Q: What is the target, and how does the starting design sit on it?

A: The target is a bacterial acylphosphatase: MAKTAFKGYLSGLVQGVGMRYSVSQVAKEIGVSGGYVRNLRDGRVEVYIEGDEERVEELKRILESNEVGTGQIEEVEGEWLEPQENLTEFEIRK

The starting design is a 64-residue minibinder: DNLLSPEEKRAIWRRLLREAREAYYTYASAKKRGKDYAALRARWLFYNALFVDFQNRYAKDMPQ

Backbone model:
């Protein structure tokens, strides 16, 4: 299966609302290979996802459709990348 | 800030978040209904910036 990565930036009601935890749980349920989620000082949330292309696409679609179940994601800005970190777990970063 | 207790900081944090959240939903409702939402979006962004600035300023001093 093809491996890919996506790095996204979430805008909206995304900090202080449990977003990082909820994204990490969805990522684990989908089974991406790894990644991270963290708050940015500009008020956005950064998400980096590595894994099988179909699974990374599924998590990206959940973010874009505001289906995480907490907060309100108004916009996802991001880019597809070659896997850069070879992470084996999904972690919450500060 | 030495003038605010951790409890006072948490209370302000919660109030600012509530204000940003209310401003967001007002804006989002207008947008969904096809109403003019530009001023409402600017208001939401203003309150969100206040929330984010407070959180950034006091993150090391708050227990969350």
């Amino acid at each position: 299966m093809a491996k890919t990565a996506f790095k996204g930036y979430l805008s909206g009601l995304v900090q202080g609302v449990g977003m990082r935890y909820s994204v990490s749980q969805v990522a684990k349920e989908i089974g991406v290979s790894g990644g991270y989620v963290r708050n940015l000082r500009d008020g956005r949330v950064e998400v980096y996802i590595e894994g099988d292309e179909e699974r990374v696409e599924e998590l990206k679609r959940i973010l874009e459709s505001n289906e995480v179940g907490t907060g309100q994601i108004e916009e996802v800005e991001g880019e597809w990348l070659e896997p850069q970190e070879n992470l084996t777990e999904f972690e919450i970063r500060k | 800030d030495n003038l605010l207790s951790p409890e006072e900081k948490r209370a302000i944090w919660r109030r600012l978040l509530r204000e940003a959240r209310e401003a967001y939903y007002t804006y989002a409702s207008a947008k969904k209904r096809g109403k003019d939402y530009a001023a409402l979006r600017a208001r939401w962004l203003f309150y969100n910036a206040l929330f984010v600035d407070f959180q950034n300023r006091y993150a090391k001093d708050m227990p969350q």

The structures and binding effects discussed here all come from computation, not measurement. Two binder helices form the interface. On the first, W13 and L17 rest on target G16, R21 on target L13, and Y24 and Y25 on target L13 and Q72, while Y24, Y27 and K31 meet target E74. On the second, W44, F51 and V52 cover target G12, Q15 and G43 respectively. Binder Q55 hydrogen-bonds to target Q15, and N56 to the backbone of target R41.

Q: What do R21K in the first helix and L50V in the second do?

A: They are expected to help, and this becomes the working design. K21 lies against target L13 as the arginine did, and position 50 has no lasting target contact either way. The contacts don't explain the gain.

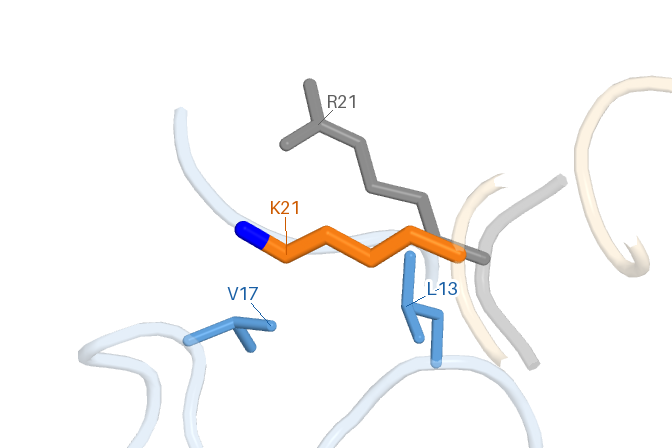
R21K beside target L13 and V17, with the old side chain gray, the new one orange and target residues blue. Throughout, dashed lines are the polar contacts of just the one model drawn; the text counts only contacts that most of the models share.

Q: What about K21R with F51N, in the second helix?

A: The pair is predicted to destabilize the complex greatly. R21 still touches target L13. N51 hydrogen-bonds to the backbone of target G16, but the phenyl ring's packing on target Q15 is gone. Since the start accommodated arginine, losing the ring is the likelier cause.

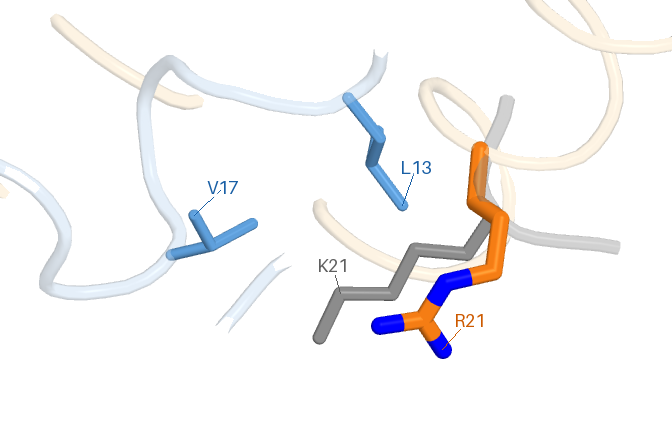
K21R near target L13 and V17.

Q: And K31S with N48E, one on each helix?

A: These are expected to hurt badly, leaving no reliable binding pose. Serine cannot replace K31's salt bridge to target E74. N48 had no stable contact, but a glutamate there may put charge against the target's backbone near G12 and G43.

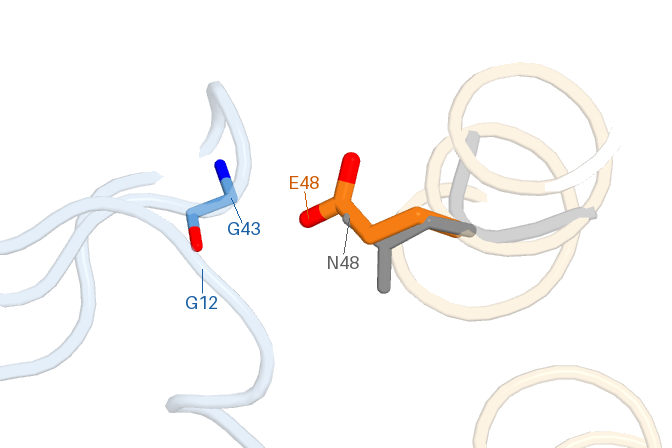
N48E laid onto the earlier design's pose, with target G12 and G43.

Q: How does the step combining L17S and W44T fare?

A: It is predicted to be strongly destabilizing, and the binder's placement becomes uncertain. L17 covered target G16, and W44 covered target G12. Glycine has no side chain to offer, so shrinking both partners at once plausibly leaves too little surface in contact.

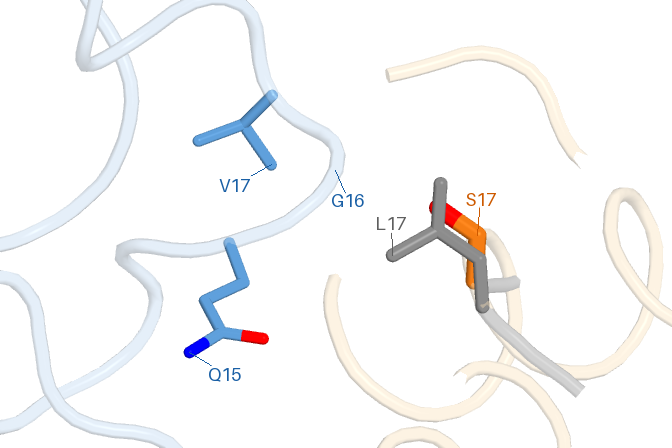
L17S with target Q15, G16 and V17.

Q: Suppose L17N is paired with R41F, in the binder's second helix?

A: That is expected to hurt. N17 stays on target G16 and adds a backbone hydrogen bond, while K21 reaches target V17. However, uncharged F41 gives up a salt bridge to target E74, and K31's bridge and Y27's packing there also go. A new hydrogen bond from Y24 to that glutamate apparently does not compensate.

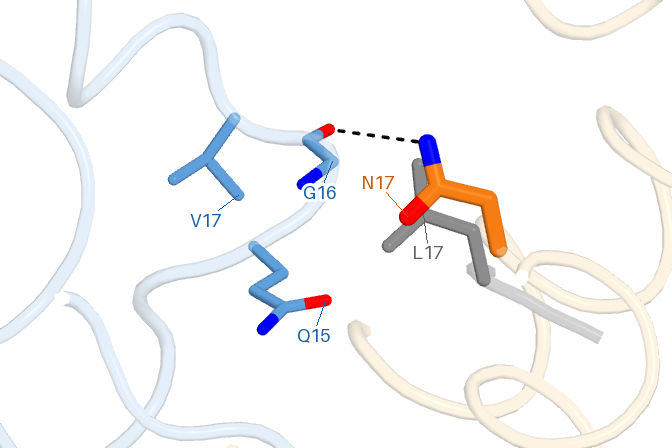
L17N alongside target Q15, G16 and V17.

Q: What happens with Y24F and N56V?

A: The predicted stability is about the same, so the working design stands. F24 keeps the ring on target L13 and Q72 and also touches target G12. V56 still leans on target R41, without the hydrogen bond. Neither lost polar group seems essential.

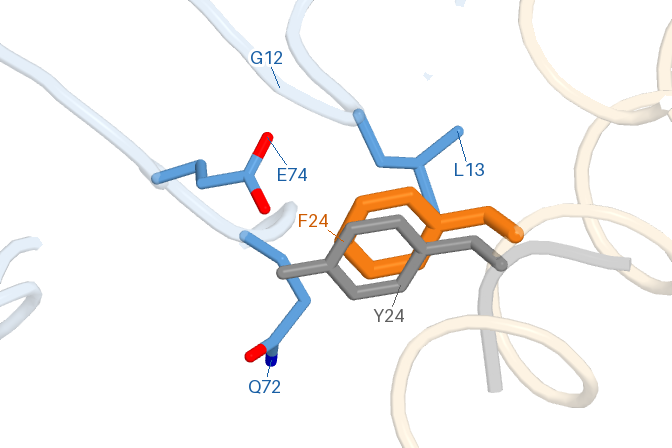
Y24F among target G12, L13, Q72 and E74.

Q: And W13L with N56W?

A: These are expected to make little difference, and are not kept. The smaller leucine loses target G16, which binder F51 now touches. W56 trades its hydrogen bond for packing across target L40 and R41, and binder D53 forms a salt bridge with that arginine. Gains and losses may cancel.

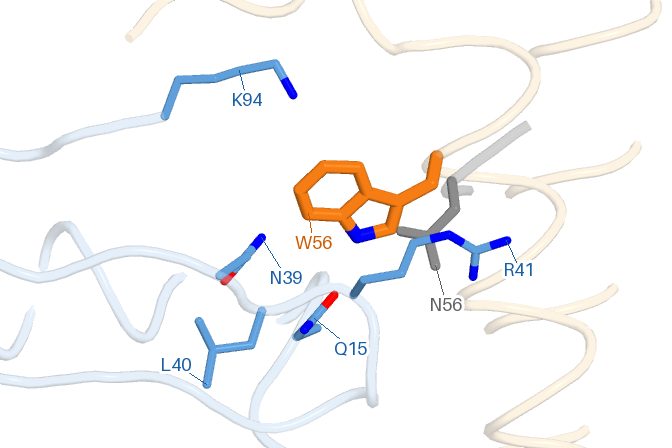
N56W with target Q15, N39, L40, R41 and K94.

Q: What of R18Q in the first helix and M62V in the tail loop?

A: They are predicted to stabilize the complex, and both enter the working design. Neither position holds a target contact before or after, so any explanation, such as an effect on the binder's own fold, is conjecture.

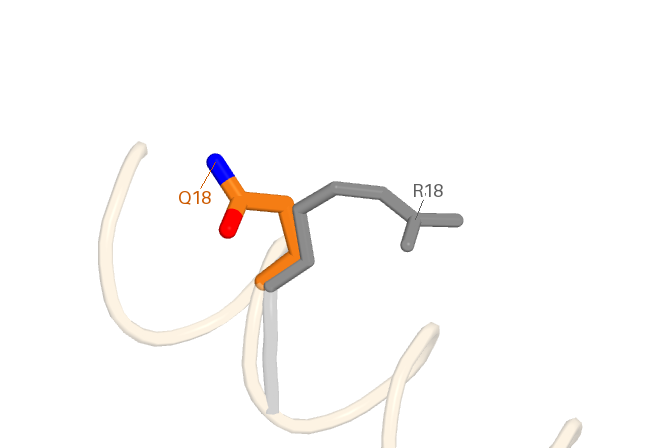
R18Q, with no target residue near enough to draw.

Q: How do L17W and W44Y do?

A: Together they are expected to hurt severely. L17 only grazes target Q15, G16 and V17 in the working design, whereas W17 packs against V17. Y44 swaps tryptophan's packing on target G12 for a backbone hydrogen bond. The indole may be too bulky at 17, or the hydroxyl a poor trade at 44.

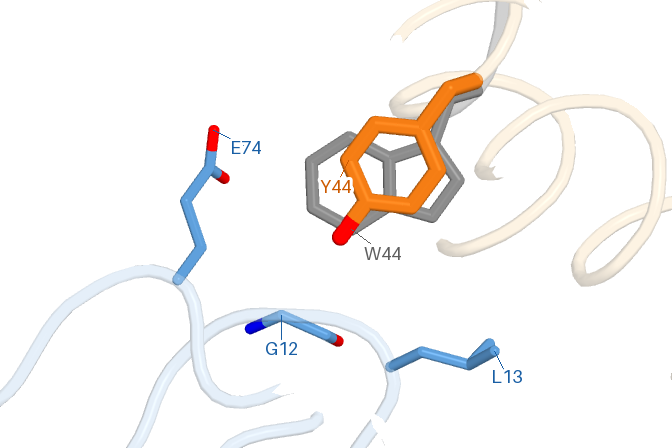
W44Y near target G12, L13 and E74.

Q: What if W13L comes with Y24T?

A: A large destabilization is predicted, with no dependable pose. W13's cover of target G16 and Y24's packing on target L13 and Q72 are both at stake. W13L was tolerated alongside N56W, so suspicion falls on threonine being too short to replace the ring.

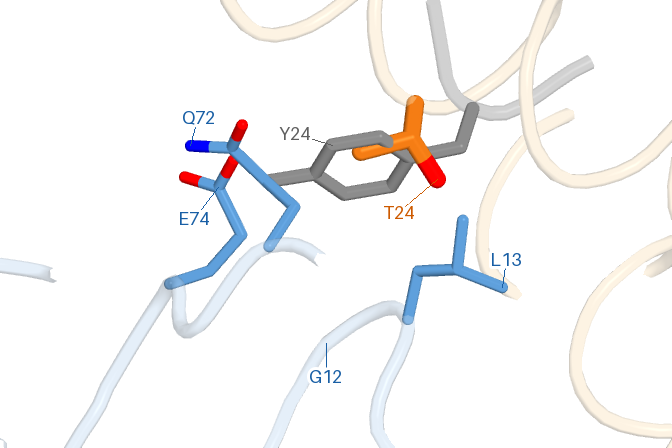
Y24T with target G12, L13, Q72 and E74.

Q: And W44M with N56K, both in the second helix?

A: This step is expected to hurt greatly, and no convincing docked arrangement emerges. Flexible methionine replaces the flat ring on target G12. Lysine puts positive charge where N56 bonded to the backbone of target R41. Repulsion is plausible, since neutral valine and tryptophan were tolerated there.

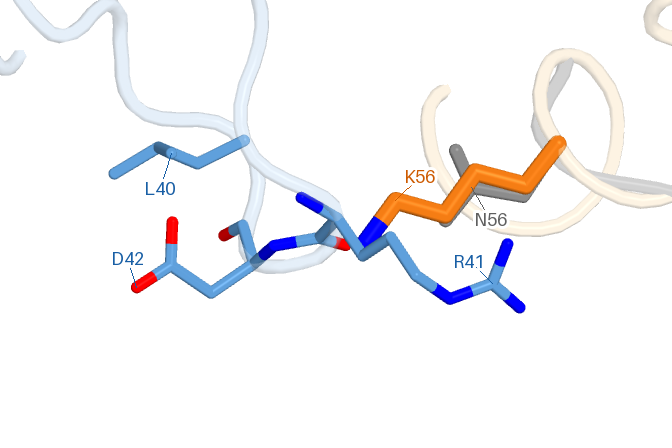
N56K laid onto the earlier design's pose, with target L40, R41 and D42.

Q: What comes of Y24L and Q55N?

A: They are predicted to destabilize the complex sharply. L24 still meets target L13 and Q72, but neighbouring Y25 loses both, and W13 leaves target G16. N55, one carbon shorter than glutamine, drops the hydrogen bond to target Q15 and merely brushes G16. Either change could be responsible for the wider loosening.

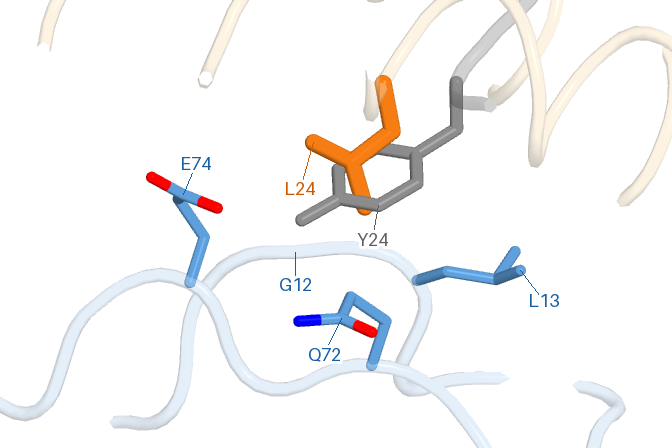
Y24L among target G12, L13, Q72 and E74.

Q: How about L17I and Y25L, both in the first helix?

A: The pair is expected to hurt. I17 sits more firmly on target G16 and V17 than leucine did, but L25 loses the tyrosine's hold on target L13 and Q72. That loss probably outweighs the closer packing.

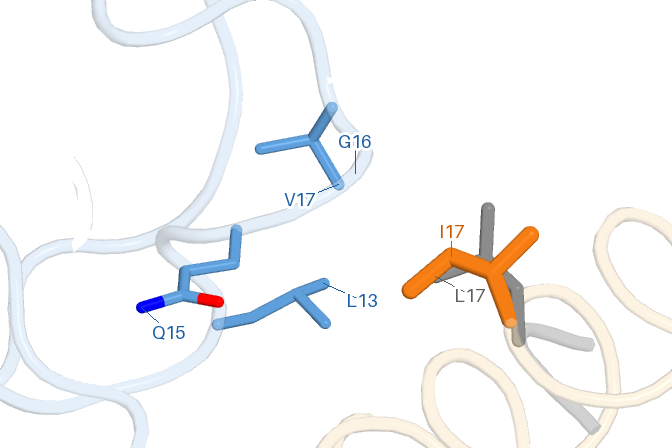
L17I with target L13, Q15, G16 and V17.

Q: What do W44F and N48Y, a turn apart in the second helix, do?

A: They are predicted to stabilize the complex, and are carried forward. F44 keeps target G12 and adds target L13. Where N48 scarcely reached target G12, Y48 packs on target L13 and G43 and hydrogen-bonds to the backbone of target Q15 and G43. Tyrosine appears to suit this spot by combining a broad ring with a polar tip. Binder L17 also settles on target G16 and Y24 on target E74, though K31's salt bridge goes.

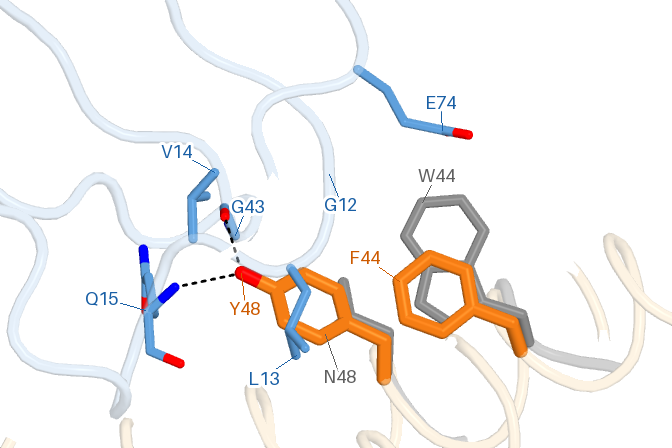
N48Y and W44F with target G12, L13, V14, Q15, G43 and E74.

Q: And F44S with Q64N, at the binder's very end?

A: Little change is predicted, so neither is adopted. S44 loses target G12 and L13. Position 64 exchanges a backbone hydrogen bond to target R20 for bonds to target N39 and K94. At target E74, K31's salt bridge returns and Y24's packing goes. With Y48 present, a ring at 44 may be dispensable, or the new bonds may compensate.

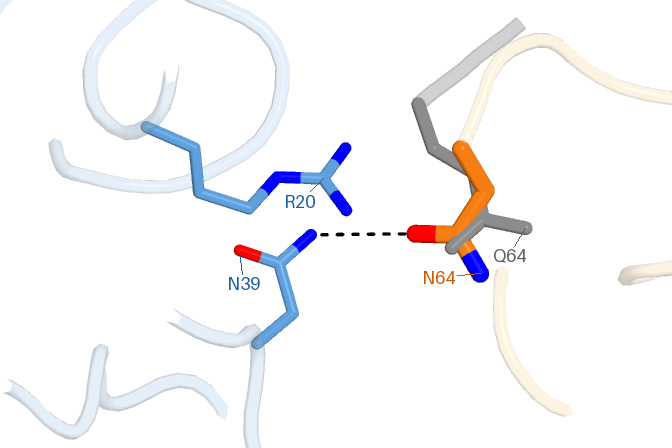
Q64N near target R20 and N39.

Q: What about Y47L and Y58H in the second helix?

A: They are expected neither to help nor to hurt appreciably, and the working design is unchanged. Neither position engages the target steadily, before or after. Y24 slips off target E74 at no evident cost.

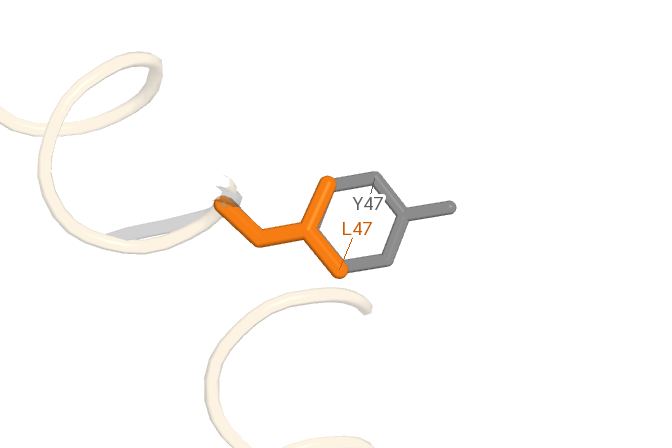
Y47L, with no target residue within drawing range.

Q: Which design is best overall?

A: The one carrying R18Q, R21K, W44F, N48Y, L50V and M62V: DNLLSPEEKRAIWRRLLQEAKEAYYTYASAKKRGKDYAALRARFLFYYAVFVDFQNRYAKDVPQ

Its interface is confidently modelled, and it is predicted to form a much more stable complex than the start.

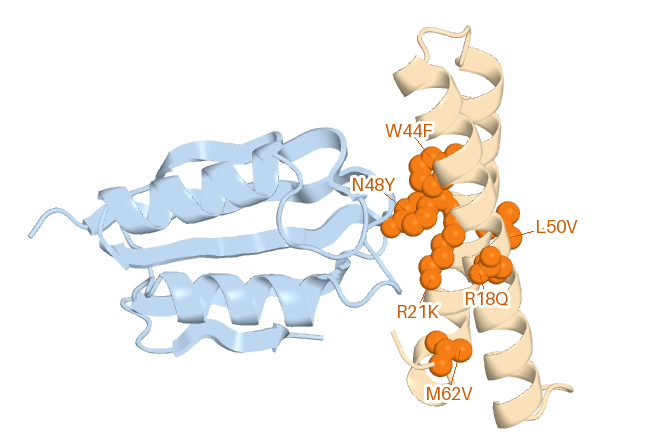
The final complex, with the target pale blue, the binder pale orange and side chains that differ from the start as orange spheres.

Q: So what does this target want from a binder?

A: The predictions favor aromatic cover over target L13 and the nearby glycines, although the changes came in pairs and individual roles are inferred. That means rings at binder 24 and 25 against target L13 and Q72, phenylalanine at 51 on target Q15, and tyrosine at 48 bonding to the backbone of target Q15 and G43. They also favor leucine at 17 over target G16, glutamine at 55 to reach target Q15, and keeping Y27 by target E74. Phenylalanine suits 44, though serine was tolerated in a design with Y48. Position 56 accepts varied neutral side chains.

The predictions argue against removing the rings at 24, 25 or 51, shortening 55, or placing an acid at 48 or a positive charge beside target R41. They also disfavor trading packing for an isolated hydrogen bond.